The target is a DUF4143 domain-containing protein from Bifidobacterium.

Target sequence: MGGTNRIAYYRDEKGLEVDVILELVDGRWAAVGIKLSDLKVMEKNVDKLHAFKEKVCGNPLSQVREPEFMAFIVGRGDIAYRRDDGILVLPIATLGA

Starting antibody Fv, numbered sequentially along each chain: VH: EVQLQQSGAELVKPGASVKLSCTASGFTTTYYAMHWVKQRPEQGLEWIGRILLSNGDTKYDPKFQGKATITADTSSNTAYLQLSSLTSEDTAVYYCARLTGKRYWGQGTTLTVSS VL: DIVLTQSQKFMSTSVGDRVSVTCKASQNISMLLAWYQQKPGQSPKALIYSADTRASGVPDRFTGSGSGTDFTLTISNVQSEDLAEYFCQQSLNAPTTFGGGTKLEIK

The predicted pose of the binder on its target:
């Protein structure tokens, strides 16, 4: 079991939204945003992805461990890279290679 | 609205140290890097380094290793640039900036190193 | 280090003209390039990021293009207030580097 175990979508009552939650075996997980059409939209959603992590990991009742990674899948570009805040930026063109 | 407000101009003697500050307002998170940039007319814009406000991680241009120390206080959203062993080559305008995603620049702090 | 070269240090133009400022990267940086305008006595102001995305409040006569290693800032219908120095900046890798600048003079 080295891959993803299931995929989920998250939205809360305040409109905080994450496109994909990747649940891995043994309780590991990752959060992924999909922003294929507009890189400007990706930048606006950086704060939302961090807010999601803080909400989920800061809840004392849940005891959720930190995600293995957070990422955006984007439609433009030909180089995967890591932002200074640790979020991965994965152009869709690089995922099939 | 995001704003980067820098500390005022400094006049210091050679050999001294100085600590410049940059306070961010209008940001809702600490998950951005604060960069420091040096500008002298003949040298253009020179990247000094950056600090990631979420965990304090720093990176420096090798030219500034030992010269510059970047720190931050996340409770006040303030980044600092400390410059040591000042010489006339350190006379410049120093900017704090966000250089990824949307770009923001402080107004600049003029440092003059003079005997 | 990724070197950004702006081959023209000075350019002269007239109001109403179209000018292009170039920036060449020493390696593929995809579209991770920004353009800044710096007017005399002022801090830099962002014009373009992600190679072709205008920053908020920037007039549409400023256009960015290119990807990979070759990038261009085009100013259509140049105005007298466009008197400034223009810098490119890459955001792929640290150290984050800048081009040497291009000073635009308005006749």
């Amino acid at each position: 079991m080295g891959g993803t175990n299931r995929i989920a979508y998250y939205r809360d009552e305040k409109g905080l939204e994450v496109d994909v939650i990747l649940e891995l075996v043994d309780g590991r997980w990752a959060a992924v945003g999909i922003k294929l059409s507009d890189l400007k939209v990706m930048e606006k959603n950086v704060d939302k992805l961090h807010a999601f992590k803080e909400k989920v990991c800061g809840n004392p009742l849940s005891q959720v461990r930190e995600p293995e990674f957070m990422a955006f899948i984007v439609g433009r570009g030909d180089i995967a890279y890591r932002r200074d805040d640790g979020i991965l930026v994965l152009p869709i063109a690089t995922l099939g290679a | 609205e995001v704003q980067l407000q820098q500390s005022g101009a400094e006049l210091v003697k050679p050999g001294a140290s100085v600590k410049l500050s940059c306070t961010a307002s209008g940001f809702t998170t600490t998950y951005y890097a604060m960069h420091w940039v040096k500008q002298r007319p003949e040298q253009g814009l020179e990247w000094i380094g950056r600090i990631l406000l979420s965990n304090g991680d720093t990176k420096y241009d090798p030219k500034f290793q030992g010269k510059a120390t970047i720190t931050a206080d996340t409770s006040s959203n303030t980044a600092y640039l400390q410059l040591s062993s000042l010489t006339s080559e350190d006379t410049a305008v120093y900017y704090c900036a966000r250089l990824t995603g949307k770009r923001y620049w402080g107004q600049g702090t003029t440092l003059t190193v003079s005997s | 280090d990724i070197v950004l070269t702006q081959s023209q240090k000075f350019m002269s133009t007239s109001v109403g003209d179209r000018v292009s400022v170039t920036c060449k990267a020493s390696q593929n940086i995809s579209m991770l390039l920004a353009w800044y305008q710096q007017k005399p006595g002022q801090s830099p102001k962002a014009l373009i990021y992600s190679a072709d995305t205008r920053a908020s409040g920037v007039p549409d006569r400023f256009t960015g293009s290119g990807s990979g290693t070759d990038f261009t800032l085009t100013i259509s219908n140049v105005q007298s207030e466009d008197l400034a120095e223009y810098f490119c900046q890459q955001s792929l890798n640290a150290p984050t580097t800048f081009g040497g600048g291009t000073k635009l003079e308005i006749k």

All structures and binding changes here are computed predictions, not measurements.

We begin with heavy p.Gly101Thr, light p.Ile29Val and light p.Ser50Thr. The original residues only graze the target: heavy Gly101 at its Glu43, light Ile29 at its Ile79, and light Ser50 at its Leu39 and Arg76. Were the binder to take on these edits, the predicted result would be weaker binding. The mutant cannot be placed reliably. Perhaps threonine crowds a spot in CDR-H3 where glycine fits, but no edit is isolated.

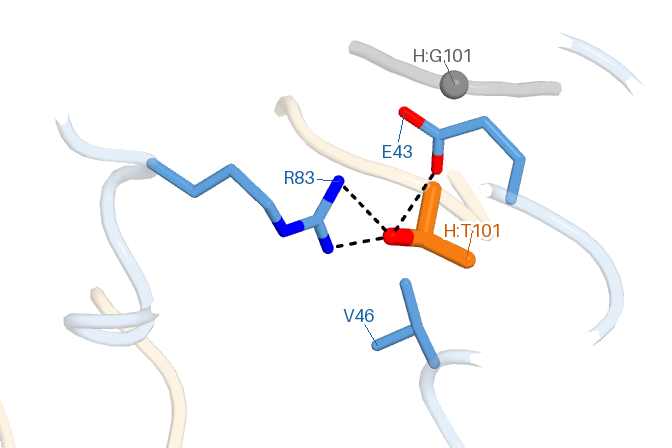
Heavy p.Gly101Thr, old residue gray and new orange, with target Glu43, Val46 and Arg83 in blue. Throughout, dashed lines are the polar contacts of just the one model drawn; the text goes by what most predictions agree on, which may be fewer bonds.

Next come heavy p.Leu52Ile, heavy p.Thr100Ser and light p.Thr96Tyr. Heavy Leu52 rests against target Asp84 and Asp85, heavy Thr100 brushes that same Asp84, and light Thr96 has no steady partner. Upon these edits, the complex is predicted to form more readily, and this mutant becomes our baseline, the design we build on.

Heavy Ser100 hydrogen-bonds to target Arg83 and Asp84, light Tyr96 lies against Asp84, and heavy Ile52 keeps target Asp85. Heavy Arg50 trades its salt bridge with target Asp84 for a bond to its backbone. Together, the edits probably enclose this acidic loop better.

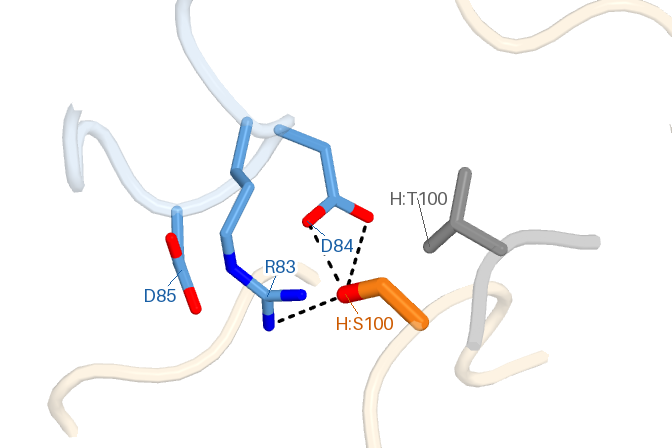
Heavy p.Thr100Ser with target Arg83, Asp84 and Asp85.

Here we examine heavy p.Thr28Asn, p.Thr29Val and p.Lys102Gly. Heavy Thr28 makes no lasting contact, heavy Thr29 sits against target His50 and Ala51, and heavy Lys102 skims target Asp47. Predicted binding is greatly diminished, and no dependable pose emerges. Valine keeps threonine's shape but lacks its hydroxyl, which might matter beside this target helix.

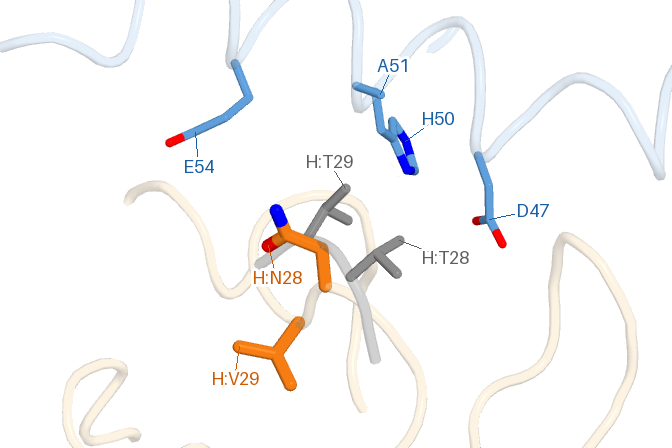
Heavy p.Thr29Val and p.Thr28Asn, overlaid on the baseline pose, with target Asp47, His50, Ala51 and Glu54.

Now take light p.Met31Ile and p.Leu92Ile. Light Met31, in CDR-L1, contacts target Leu39, Arg76 and Gly77, while light Leu92 just reaches target Ile79, Tyr81 and Arg82. Were the binder to adopt both, we would expect about the same binding, so the baseline stays.

Light Ile31 meets target Leu39 and Lys40, and light Ile92 meets target Ile79 and Tyr81. The light chain gains contacts elsewhere while the heavy chain loses some, and these may cancel.

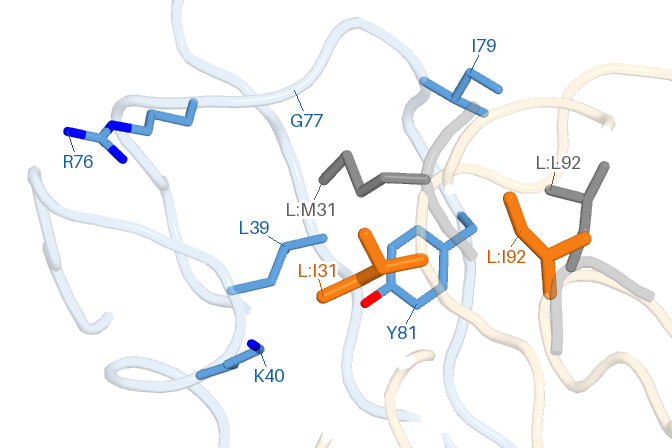
Light p.Met31Ile and p.Leu92Ile with target Leu39, Lys40, Arg76, Ile79 and Tyr81.

The next mutant regroups heavy p.Thr29Val, heavy p.Lys102Gly and light p.Met31Ile. As before, the old heavy residues face the target helix around Asp47 and His50, and the methionine lies by target Leu39 and Arg76. Upon these edits, the modelled complex forms less readily.

Neither new heavy residue holds the target, heavy Tyr31 lets go of target Lys53 and Glu54, and light Ile31 retains only target Arg76. Both mutants with this heavy pair have fared poorly, which suggests that it loosens the grip on the helix.

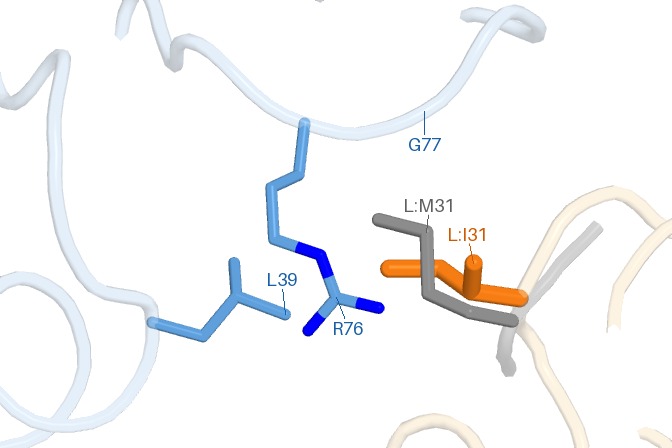
Light p.Met31Ile with target Leu39, Arg76 and Gly77.

Here we consider heavy p.Ala33Leu, heavy p.Arg98Lys and light p.Asn28Arg. Heavy Ala33 nestles against target Asp84, heavy Arg98 forms a salt bridge with target Asp47, and light Asn28 grazes target Asp78 and Ile79. Computed binding is sharply diminished, leaving no trustworthy pose. One possibility is that leucine is too bulky for the alanine's niche.

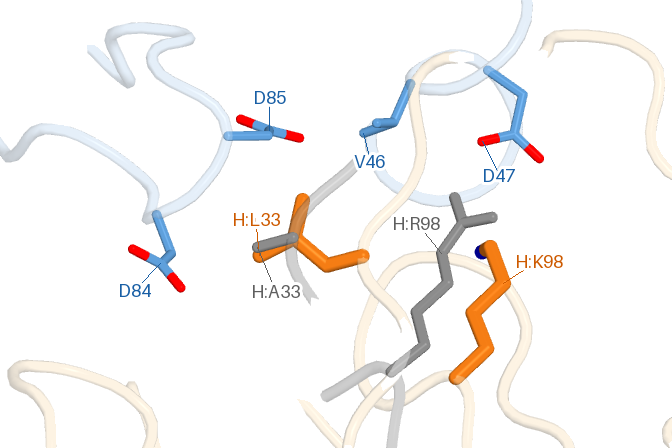
Heavy p.Ala33Leu and p.Arg98Lys with target Val46, Asp47, Asp84 and Asp85.

We turn to heavy p.Thr28Asn, light p.Met31Ile and light p.Ala94Leu. Of the old residues, only the methionine steadily touches the target, at Leu39, Arg76 and Gly77. Were the binder to take these on, the predicted result would be improved binding. All three enter the baseline.

Light Ile31 settles against target Leu39 and Lys40, and nearby light Asn28 engages target Asp78 and Ile79, though heavy Ser100 loses its bond to target Arg83. Heavy Asn28 only skims target Asp47, and light Leu94 stays clear. A better-seated CDR-L1 may help, but similar contacts arose earlier without a net gain, so the credit belongs to the combination.

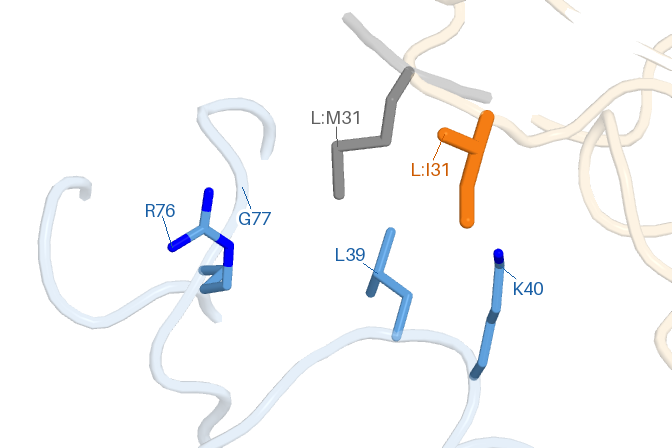
Light p.Met31Ile with target Leu39, Lys40, Arg76 and Gly77.

Next are light p.Ser30Thr, p.Ile31Thr and p.Leu92Gly. Light Ser30 brushes target Leu39 and Ile79, light Ile31 covers target Leu39 and Lys40, and light Leu92 leans on target Tyr81. Upon these edits, the complex is expected to form far less readily.

The binder shifts. Light Thr30 meets target Ile79, but light Thr31 and Gly92 hardly reach their partners. Removing two large nonpolar side chains probably leaves this hydrophobic patch poorly covered.

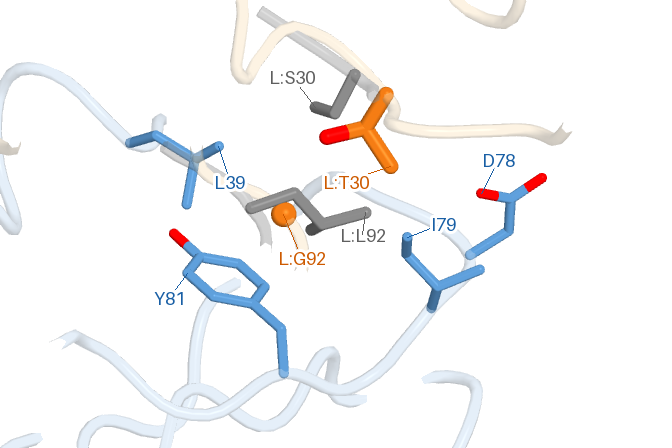
Light p.Ser30Thr and p.Leu92Gly with target Leu39, Asp78, Ile79 and Tyr81.

Here we examine heavy p.Ile52Asn and light p.Tyr96Thr, replacing residues that lie against target Asp85 and Asp84, respectively. Modelled binding is greatly diminished.

The pose moves, heavy Asn52 merely grazes target Asp84, light Thr96 has no steady contact, and heavy His35 loses its packing on that aspartate. Although charged, this target loop seems to need substantial packing surfaces around it.

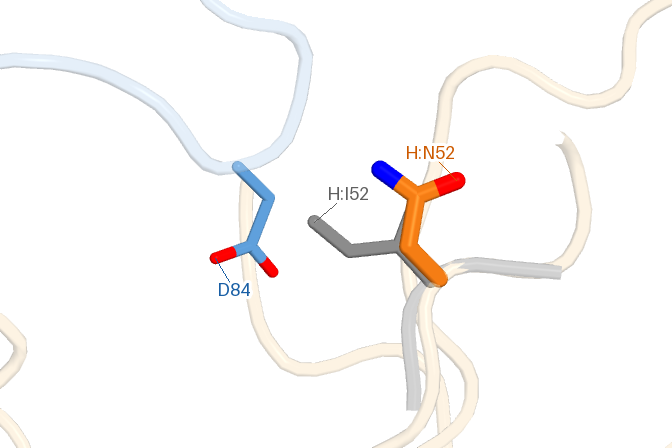
Heavy p.Ile52Asn with target Asp84, the baseline binder overlaid on the mutant's pose.

Now consider heavy p.Leu53Phe in CDR-H2 and light p.Ala55Gln in CDR-L2. Neither old residue keeps contact with the target. Were the binder to accept both, the computed result would be better binding, and we carry both forward.

The new residues also stay off the target. Heavy Tyr31 gains contacts with target Asp47, His50 and Ala51. Heavy Arg98 loses its salt bridge to target Asp47 but also escapes the like charge of target Arg83. The effect looks indirect, and the contacts do not show how it arises.

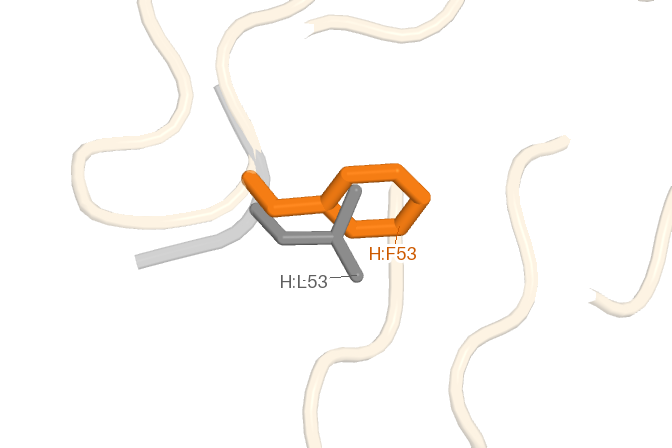
Heavy p.Leu53Phe, with no target residue near enough to draw.

Then we have heavy p.Tyr32Asp and light p.Tyr96Phe. Heavy Tyr32 hydrogen-bonds to target Asp47, and light Tyr96 flanks target Asp84. Upon these edits, the complex is predicted to form much less readily. No reliable structure results, but an aspartate facing target Asp47 would plausibly turn a hydrogen bond into repulsion.

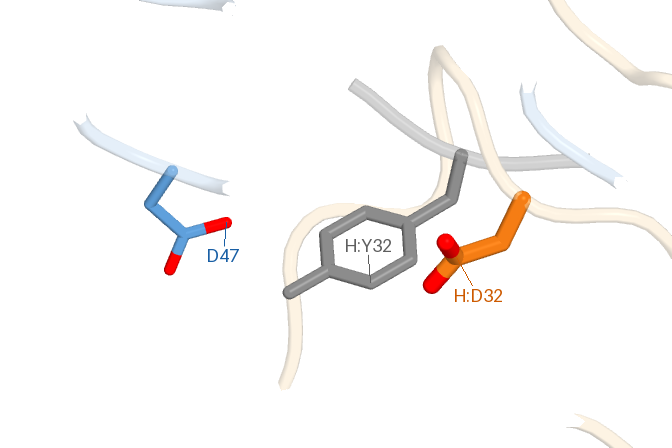
Heavy p.Tyr32Asp with target Asp47.

Here we look at heavy p.Thr30Leu and p.Ser54Lys, whose old residues lightly touch target Glu54 and Lys53, respectively. Predicted binding is diminished.

Heavy Leu30 finds no partner, while heavy Lys54 makes a salt bridge with target Glu66. Meanwhile, heavy Tyr31 gives up its recent gains on the helix. Surface salt bridges compete with water, and this one apparently cannot cover the loss.

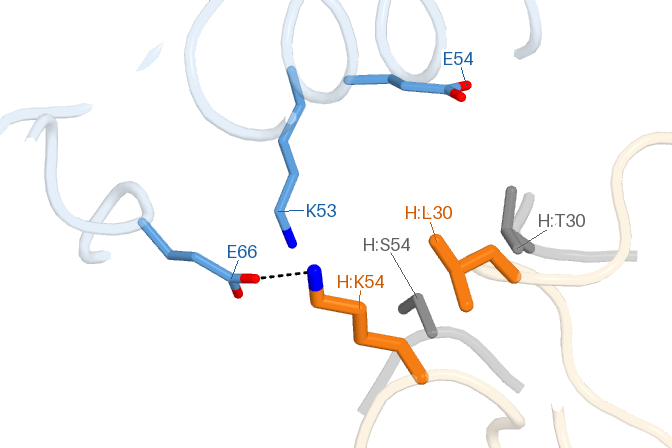
Heavy p.Ser54Lys and p.Thr30Leu with target Lys53, Glu54 and Glu66.

Our next mutant carries heavy p.Arg50Asp, light p.Asn28Asp and light p.Leu32Tyr. Heavy Arg50 bonds to the backbone of target Asp84, light Asn28 bonds to target Asp78 and touches its neighbor Ile79, and light Leu32 rests on target Tyr81. Were the binder to take these on, we would expect a large loss of binding. The complex has no convincing arrangement. Both new aspartates would face target aspartates, so repulsion is a likely cause, and the tyrosine may add crowding.

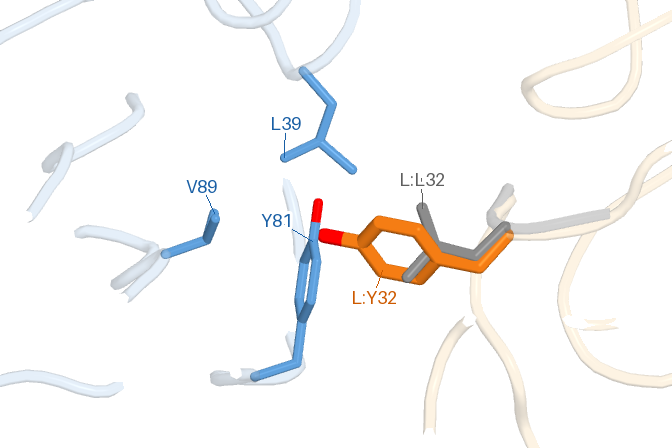
Light p.Leu32Tyr, overlaid on the baseline pose, with target Leu39, Tyr81 and Val89.

Now come heavy p.Tyr32Arg, light p.Ser30Gly and light p.Leu32Ile. The tyrosine bonds to target Asp47, the serine skims target Leu39 and Ile79, and the leucine contacts target Tyr81. Upon these edits, the modelled complex forms less readily.

Light Ile32 keeps target Tyr81, and light Gly30 remains peripheral. Heavy Arg32 forms a salt bridge with target Asp47 but approaches target Arg83, and heavy Tyr31 again loses helix contacts. With both charges nearby, neutral tyrosine may suit this site better than either aspartate or arginine.

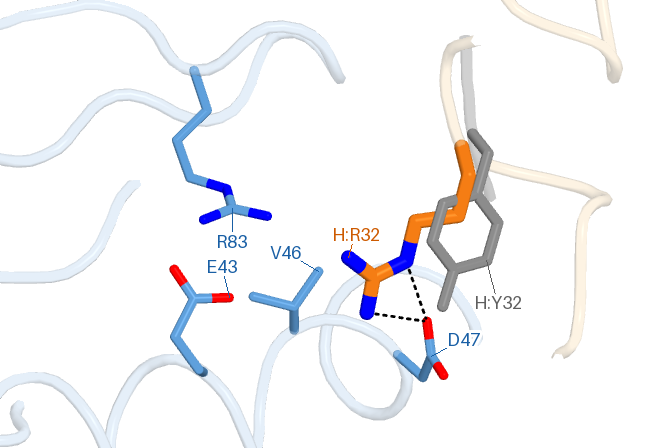
Heavy p.Tyr32Arg with target Glu43, Val46, Asp47 and Arg83.

Here we examine heavy p.Ile52Leu and light p.Ser91His. The isoleucine lies against target Asp85, and the serine has no regular contact. Computed binding is essentially unaffected, and the baseline stands. Heavy Leu52 keeps the same partner and light His91 finds none, suggesting that either aliphatic isomer serves at heavy position 52.

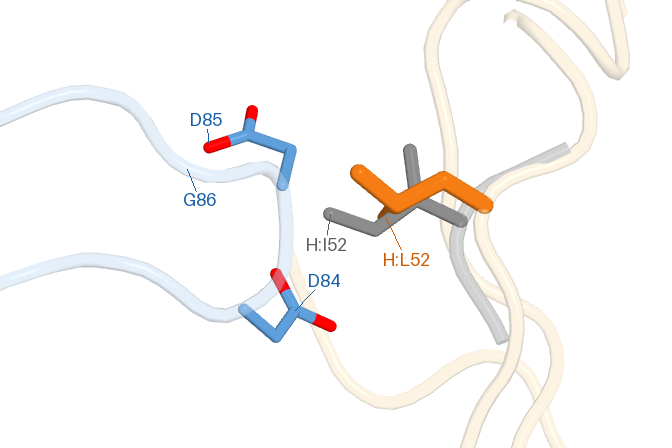
Heavy p.Ile52Leu with target Asp84, Asp85 and Gly86.

Consider heavy p.Arg50Asn, light p.Leu32Phe and light p.Tyr96Asn. The arginine and tyrosine both hold target Asp84, while the leucine meets target Tyr81. Were the binder to adopt these, the predicted result would be much weaker binding. With no credible pose, we can only infer that asparagines are too short to hold the loop, or that a ring fits poorly at light position 32.

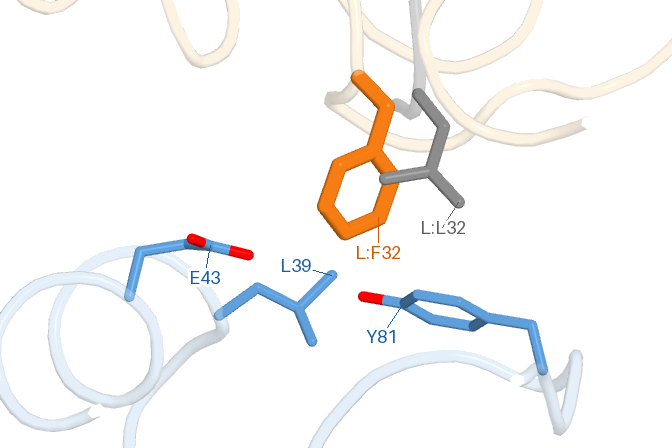
Light p.Leu32Phe with target Leu39, Glu43 and Tyr81.

Next we take heavy p.Asn28Thr and light p.Ile31Phe. The asparagine now grazes target Glu54, and the isoleucine covers target Leu39 and Lys40. Upon these edits, the complex is expected to form less readily.

Heavy Thr28 bonds to target Asp47, and light Phe31 spreads across target Leu39, Arg76, Gly77 and Tyr81. Yet heavy Tyr31 again loses its contacts with target Asp47, His50 and Ala51. The local gains seem to come at the expense of the overall fit.

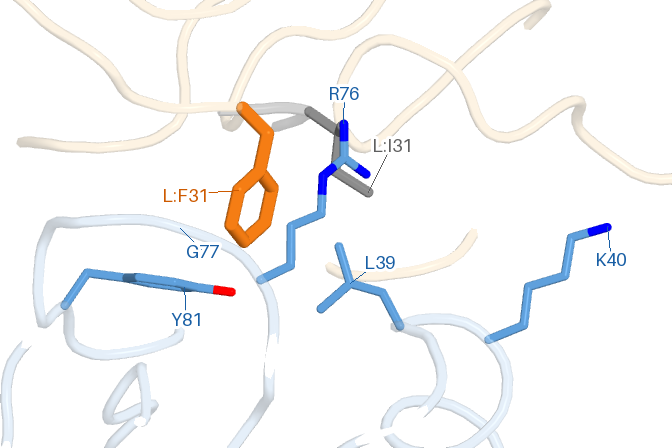
Light p.Ile31Phe with target Leu39, Lys40, Arg76, Gly77 and Tyr81.

Here we combine heavy p.Ile52Leu, heavy p.Lys102Gly and light p.Tyr96Phe. The isoleucine touches target Asp85, the tyrosine touches target Asp84, and the lysine now has no steady partner. Predicted binding is about unchanged, so we keep the baseline.

Heavy Leu52 and light Phe96 preserve the packing, and heavy Gly102 stays clear. The ring at light position 96 therefore seems to matter more than its hydroxyl. This also points toward heavy p.Tyr32Asp and p.Thr29Val as the likelier causes of their mutants' losses.

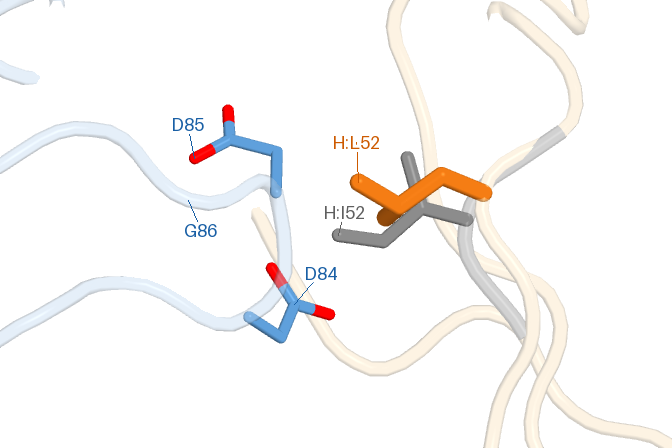
Heavy p.Ile52Leu beside target Asp84, Asp85 and Gly86.

The best design overall thus carries heavy p.Thr28Asn, p.Leu52Ile, p.Leu53Phe and p.Thr100Ser, with light p.Met31Ile, p.Ala55Gln, p.Ala94Leu and p.Thr96Tyr. Its predicted binding is far better than at the start, though confidence in the modelled interface is only moderate.

Its sequence: VH: EVQLQQSGAELVKPGASVKLSCTASGFNTTYYAMHWVKQRPEQGLEWIGRIIFSNGDTKYDPKFQGKATITADTSSNTAYLQLSSLTSEDTAVYYCARLSGKRYWGQGTTLTVSS VL: DIVLTQSQKFMSTSVGDRVSVTCKASQNISILLAWYQQKPGQSPKALIYSADTRQSGVPDRFTGSGSGTDFTLTISNVQSEDLAEYFCQQSLNLPYTFGGGTKLEIK

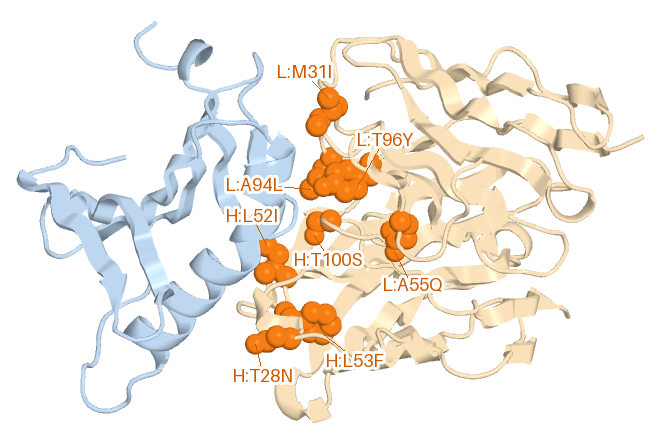
The whole final complex, target pale blue and binder pale orange, with side chains that differ from the start as orange spheres.

So what does this target want? Because the edits came in groups, we infer each preference. At the target's Asp84 and Asp85 loop, the predictions favor hydrogen-bond donors at heavy His35, Arg50 and Ser100, surrounded by packing from a small heavy Ala33, isoleucine or leucine at heavy position 52, and an aromatic ring at light position 96.

Along the target helix from Asp47 to Glu54, they favor tyrosines at heavy positions 31 and 32, and probably threonine at heavy position 29. Over target Leu39, Ile79 and Tyr81, they favor branched aliphatic side chains at light positions 31, 32 and 92. At the edges of that patch, light Asn28 bonds to target Asp78, and light Asp52 pairs with target Lys40.

The predictions disfavor acidic residues facing the target's aspartates, shrinking the main packing residues, and probably extra bulk at heavy position 33 or light positions 31 and 32. They also disfavor new contacts, even salt bridges, that come with a looser hold by heavy Tyr31 on the target helix.